# Fitting a helical minibinder to a surface of strands and loops

This site on the beta subunit of a bacterial C-deglycosylation enzyme poses a mixed chemical problem. Its strands and loops place nonpolar side chains beside charged ones and exposed backbone, so a binder must cover greasy surface while compensating the polar groups it takes away from water.

Target sequence: MLEHQLIQSTGFRNFGPVGAREGFAIRIRIPNYHGTRLSQLDGFDVTVDGVFYDHEINRFGIRGEVYTMAEMREETTARWGLTEWGEILVDKPGGLEPGVHKIEVLARIRYSYFPPDVHIFPMHAERYGTICIA

Starting minibinder, 92 residues: SIVDFYVEAVRLNLELERDELRRDLESRRRKGGITEAQVERAVAGFPMDEKHIARLVDREVEEDKSDPDFDEDFLRELDAEQRRRRAAARAQ

All structures and binding effects here are computed, and only experiments could confirm them. Each round edits the current lead, the best design so far. Residues belong to the binder unless marked as the target's.

## Helix 1 along the target's strands

Round 1 makes the edit A9I in helix 1, where alanine rests against target V100. Predicted affinity is lower, and no reliable bound pose emerges. Isoleucine branches close to the backbone and may be awkward to fit here, even beside a nonpolar partner.

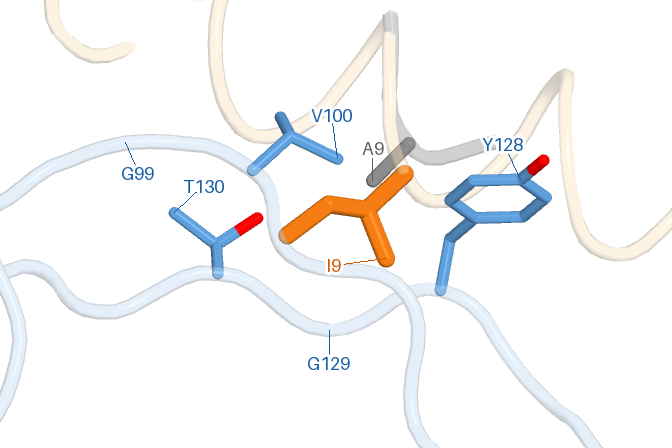
A9I is overlaid on the lead's pose near target V100 and G129, with the old side chain gray, the new one orange and target residues blue. Here and below, any dashes link polar atoms that lie close in one sampled model; only those that persist from model to model count as bonds in the text.

Round 2 combines L12A and N13F. L12 lies against target Y128, while N13 touches target R127 and Y128 and hydrogen-bonds to the latter's backbone. The variant is predicted to bind far worse and cannot be placed with confidence. Alanine offers less packing surface and the phenylalanine side chain cannot make that bond, so either edit could be responsible.

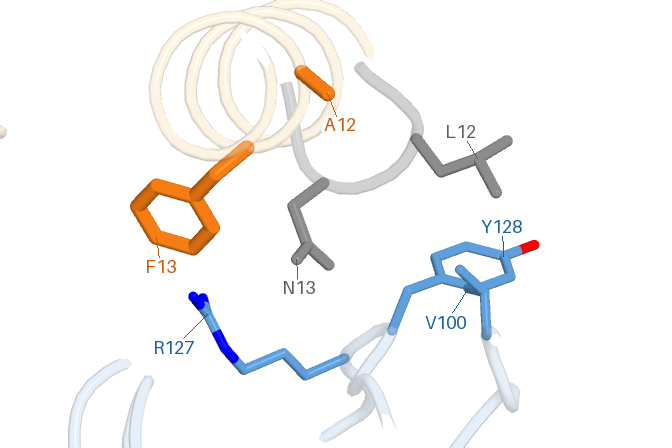
L12A and N13F are overlaid on the lead's pose beside target V100, R127 and Y128.

Round 3 pairs Y6I with N13I, replacing a tyrosine that touches target C132 and the amide bonded to target Y128. The modelled interface deteriorates sharply, leaving the new contacts uncertain. Losing the hydrogen bond is a plausible cause, though losing the aromatic ring may also matter.

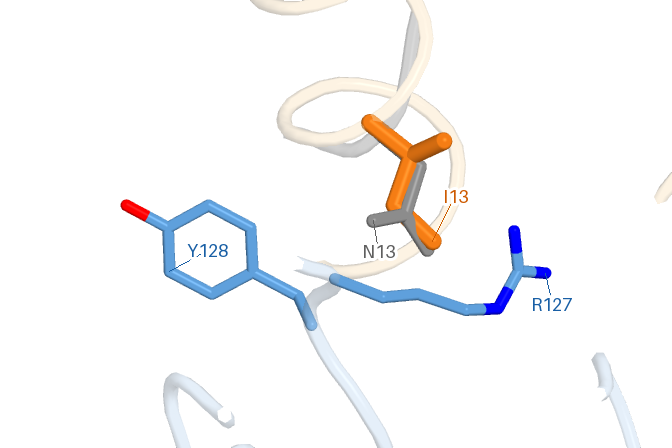
N13I is laid onto the lead's pose near target R127 and Y128.

Round 4 tries N13Y alone, at the same contact with target R127 and Y128. Predicted affinity is much lower, with no dependable pose. Tyrosine can form hydrogen bonds, but its hydroxyl sits beyond a bulky ring and probably cannot stand in for the short amide.

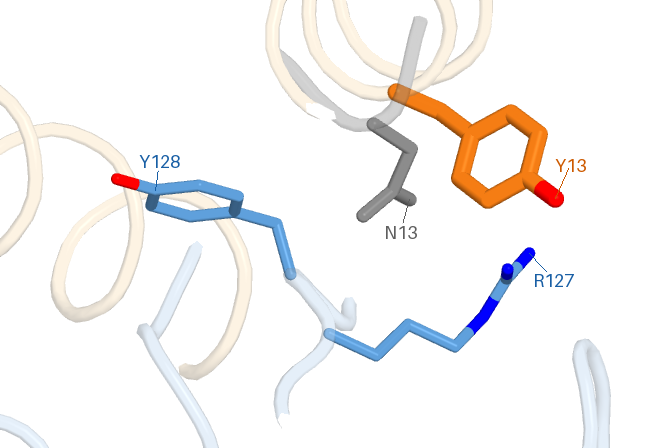
N13Y is superimposed on the lead's pose beside target R127 and Y128.

## Helix 4 and the contacts around target Y128

Round 5 moves to helix 4 with F74I, where phenylalanine leans on the target loop residues C132 and I133. The edit is predicted to be very harmful, and the binder's placement becomes uncertain. Both side chains are nonpolar, which suggests that the ring's shape or reach matters.

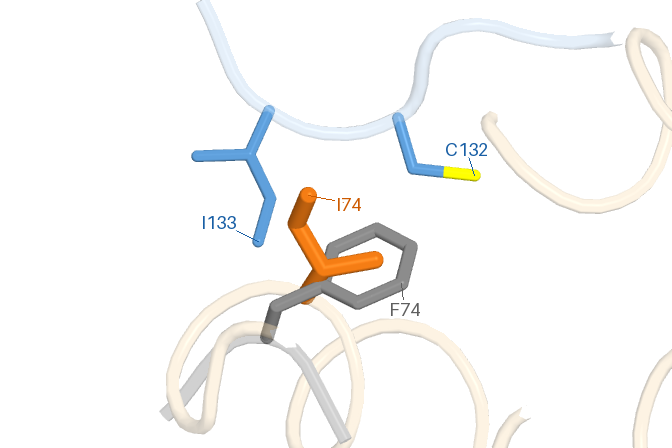
F74I is overlaid on the lead's pose next to target C132 and I133.

Round 6 joins N13G, at the bond to target Y128, with F74Y, at target C132 and I133. This design is predicted to bind much worse and has no trustworthy pose. Glycine removes the amide and may loosen the helix, while tyrosine adds a hydroxyl that could be costly to bury. Their effects cannot be separated.

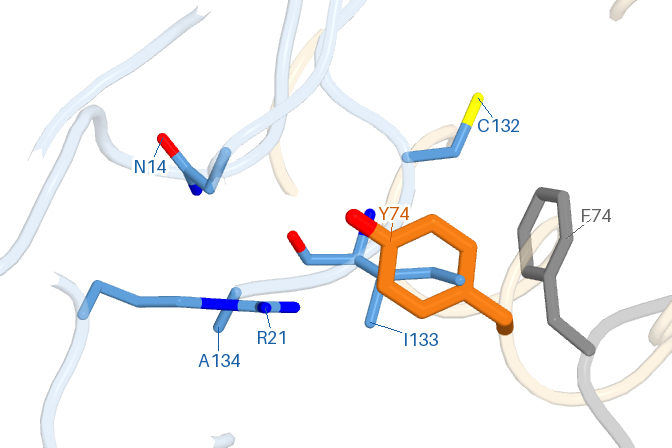
F74Y is laid onto the lead's pose among target N14, R21, C132 and I133.

Round 7 applies L12I and N13Q to neighbours that both touch target Y128. Predicted affinity is far lower, and the new contacts are unresolved. Each edit preserves chemical class, so geometry is the likely problem: isoleucine moves a branch point, and glutamine carries its amide one carbon farther out.

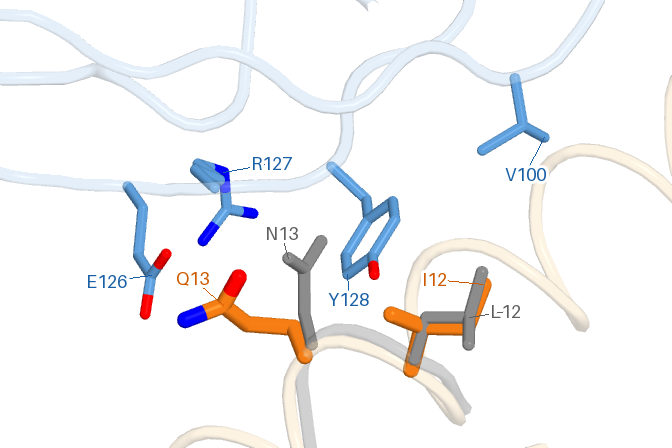
L12I and N13Q are overlaid on the lead's pose near target V100, E126, R127 and Y128.

## Helix 1 and its surroundings

Round 8 makes A9R beside target V100, together with E60Q in helix 3, where glutamate forms a salt bridge with target R127. The pair is predicted to be very harmful, and no convincing complex results. Arginine may crowd position 9, or neutral glutamine may give up a useful attraction.

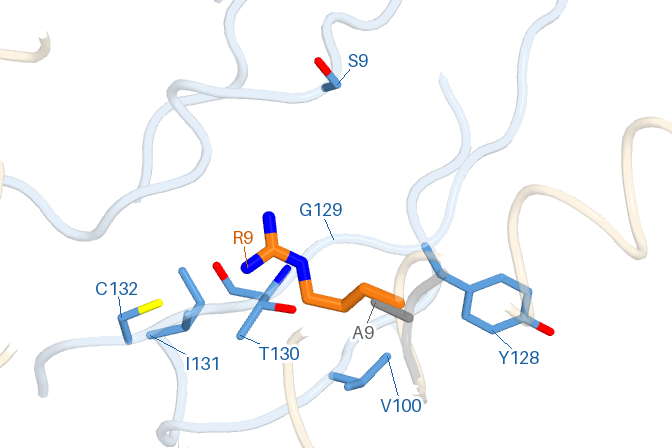
A9R is superimposed on the lead's pose near target V100, Y128, G129 and T130.

Round 9 combines F5H and F70L. F5 covers target P98, G99 and T130, whereas the loop residue F70 has no consistent target partner. The variant is predicted to bind worse, with an uncertain pose. The more polar histidine may cover this patch poorly, although F70L could act through the binder's own structure.

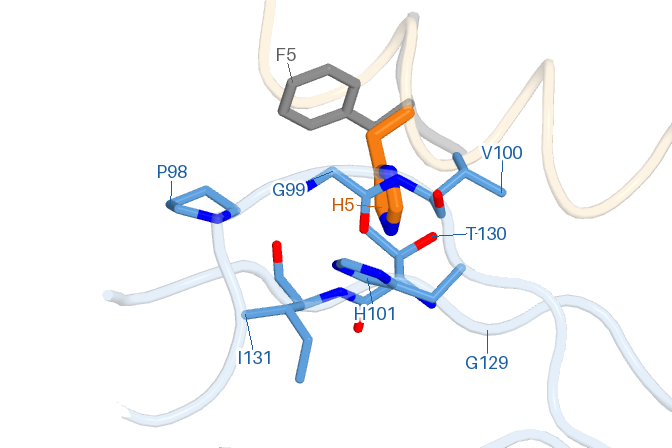
F5H is laid onto the lead's pose beside target P98, G99 and T130.

Round 10 tests L12S alone, changing the leucine that meets target Y128. The modelled interface deteriorates greatly, and no reliable pose remains. Small, polar serine probably cannot replace leucine's packing against the aromatic ring. The starting design is still the current lead.

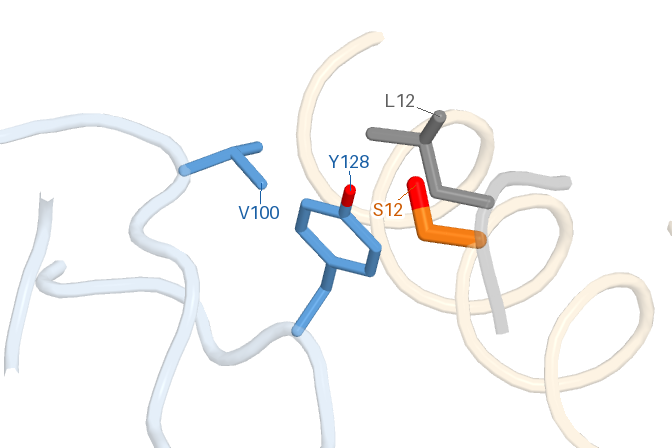
L12S is overlaid on the lead's pose near target V100 and Y128.

Round 11 brings together A9N and D19E in helix 1. A9 touches target V100, and D19 makes no lasting target contact. Predicted affinity is higher, and both edits enter the current lead.

N9 still touches target V100, while E19 has no regular partner. Elsewhere, D69 gains a salt bridge with target R27 and D71 meets target I133, but packing fades between Y6 and target C132, E63 and target T10, and D69 and target R13. A compact amide may fit position 9 better than isoleucine or arginine, but neither edit can be credited alone.

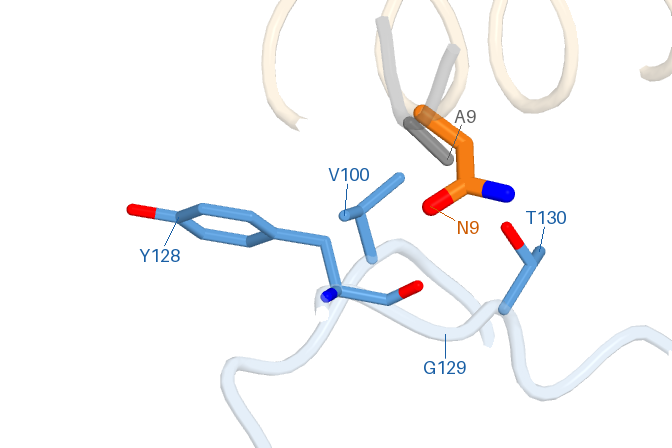
A9N is shown with target V100, Y128, G129 and T130.

Round 12 makes V3L at a helix 1 position without a persistent target contact. The design is predicted to bind better and becomes the current lead. L3 also lacks such a contact, so the interface does not explain the gain. Leucine's greater preference for helices is one possibility.

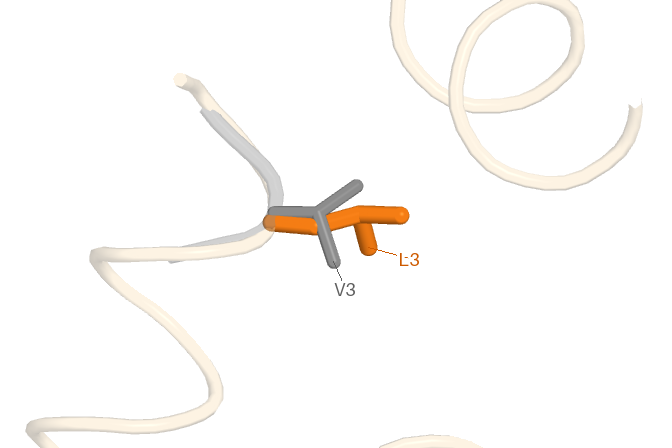
V3L is shown with no target residue close enough to draw.

Round 13 pairs Y6A with L12I. Y6 now only grazes target C132, while L12 rests on target Y128. Predicted affinity is much lower, with no secure placement, and the current lead stays. L12I also appears in round 7, which casts suspicion on it, but each time another edit could be responsible.

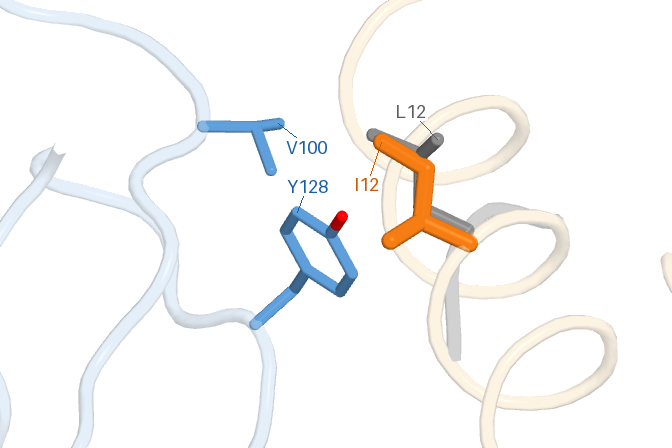
L12I is laid onto the lead's pose beside target V100 and Y128.

## The loop after helix 3

Round 14 makes D67I, replacing a loop aspartate that forms a salt bridge with target R27. The modelled interface improves greatly, and the edit joins the current lead.

I67 lies against target G11 and R13. Farther away, I2 and Y6 gain packing with target C132, and N9 gains a hydrogen bond to the backbone of target G129. Salt bridges from R23 to target E126 and from D69 to target R27 disappear, as does the hydrogen bond from E63 to target S9. Exposed salt bridges often contribute little because water competes for the charges, so nonpolar packing and a better seating of helix 1 may outweigh these losses.

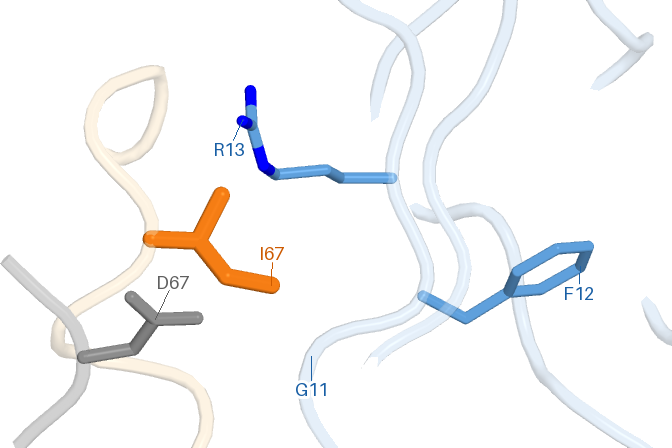
D67I is shown near target G11, F12 and R13, with the previous binder laid onto the new pose.

## The amides facing the target backbone

Round 15 tries N13F alone, again replacing the amide bonded to target Y128. The edit is predicted to be very harmful, leaves no credible pose and is dropped. Every replacement tried here removes or repositions the amide, which supports the inference that its backbone bond matters.

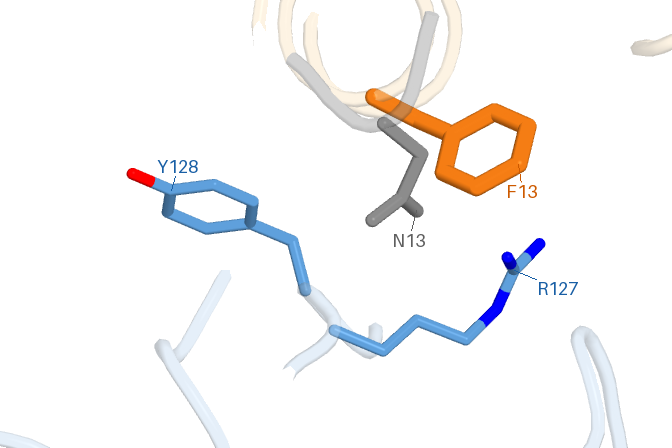
N13F is overlaid on the lead's pose beside target R127 and Y128.

Round 16 makes N9Q, where asparagine touches target V100, Y128 and G129 and bonds to that glycine's backbone. The variant is predicted to bind far worse and is not kept.

The pose shifts, and Q9 meets target G99 and T130 without the bond. F5 moves from target G99 to target C132, which I2 leaves, while L12 and N13 replace E8 against target V100. The extra carbon probably makes the side chain too long for the earlier fit.

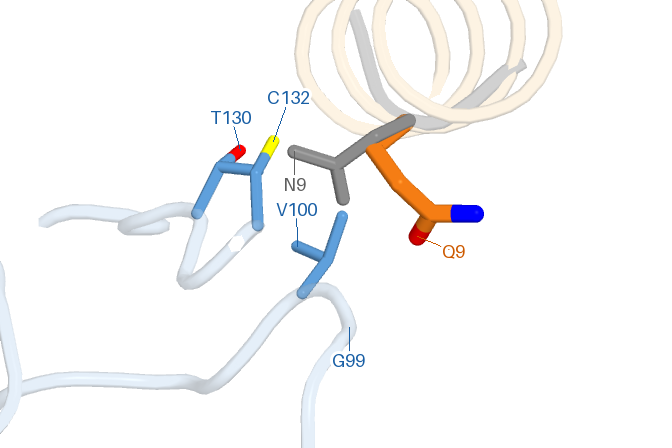
N9Q is shown near target G99, V100, T130 and C132, with the lead laid onto the variant's pose.

## The whole interface

The best design overall carries V3L, A9N, D19E and D67I, and is predicted to bind far better than the start.

Final sequence: SILDFYVENVRLNLELEREELRRDLESRRRKGGITEAQVERAVAGFPMDEKHIARLVDREVEEDKSIPDFDEDFLRELDAEQRRRRAAARAQ

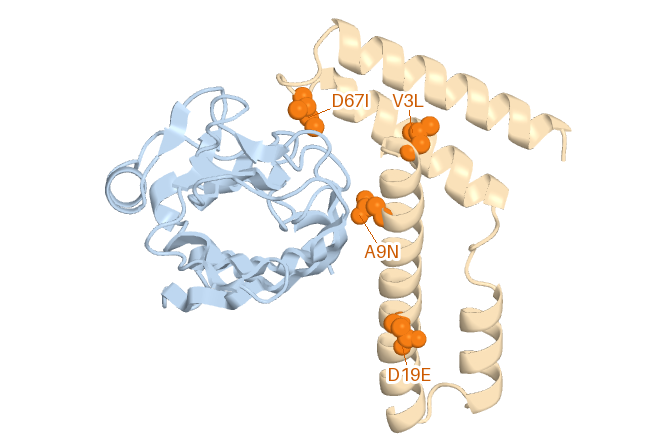
The final complex has the target in pale blue and the binder in pale orange, with side chains changed from the start as orange spheres.

The predictions favor short amides at binder positions 9 and 13, reaching the backbone of target G129 and Y128 respectively. Around them, they favor leucine at 12 against target Y128, phenylalanine at 74 against target I133 and, less certainly, phenylalanine at 5 over target P98 and G99. At 67, nonpolar isoleucine against target G11 and R13 is strongly preferred to aspartate, and leucine at 3 seems to help indirectly. Y6 on target C132 and E60 paired with target R127 are reasonable to keep, though neither is edited alone.

The predictions argue against aromatic rings at 13, long or beta-branched side chains at 9, a small polar residue at 12 and isoleucine at 74. Along the target's strand, they favor matching the length and shape of a side chain as closely as its chemistry.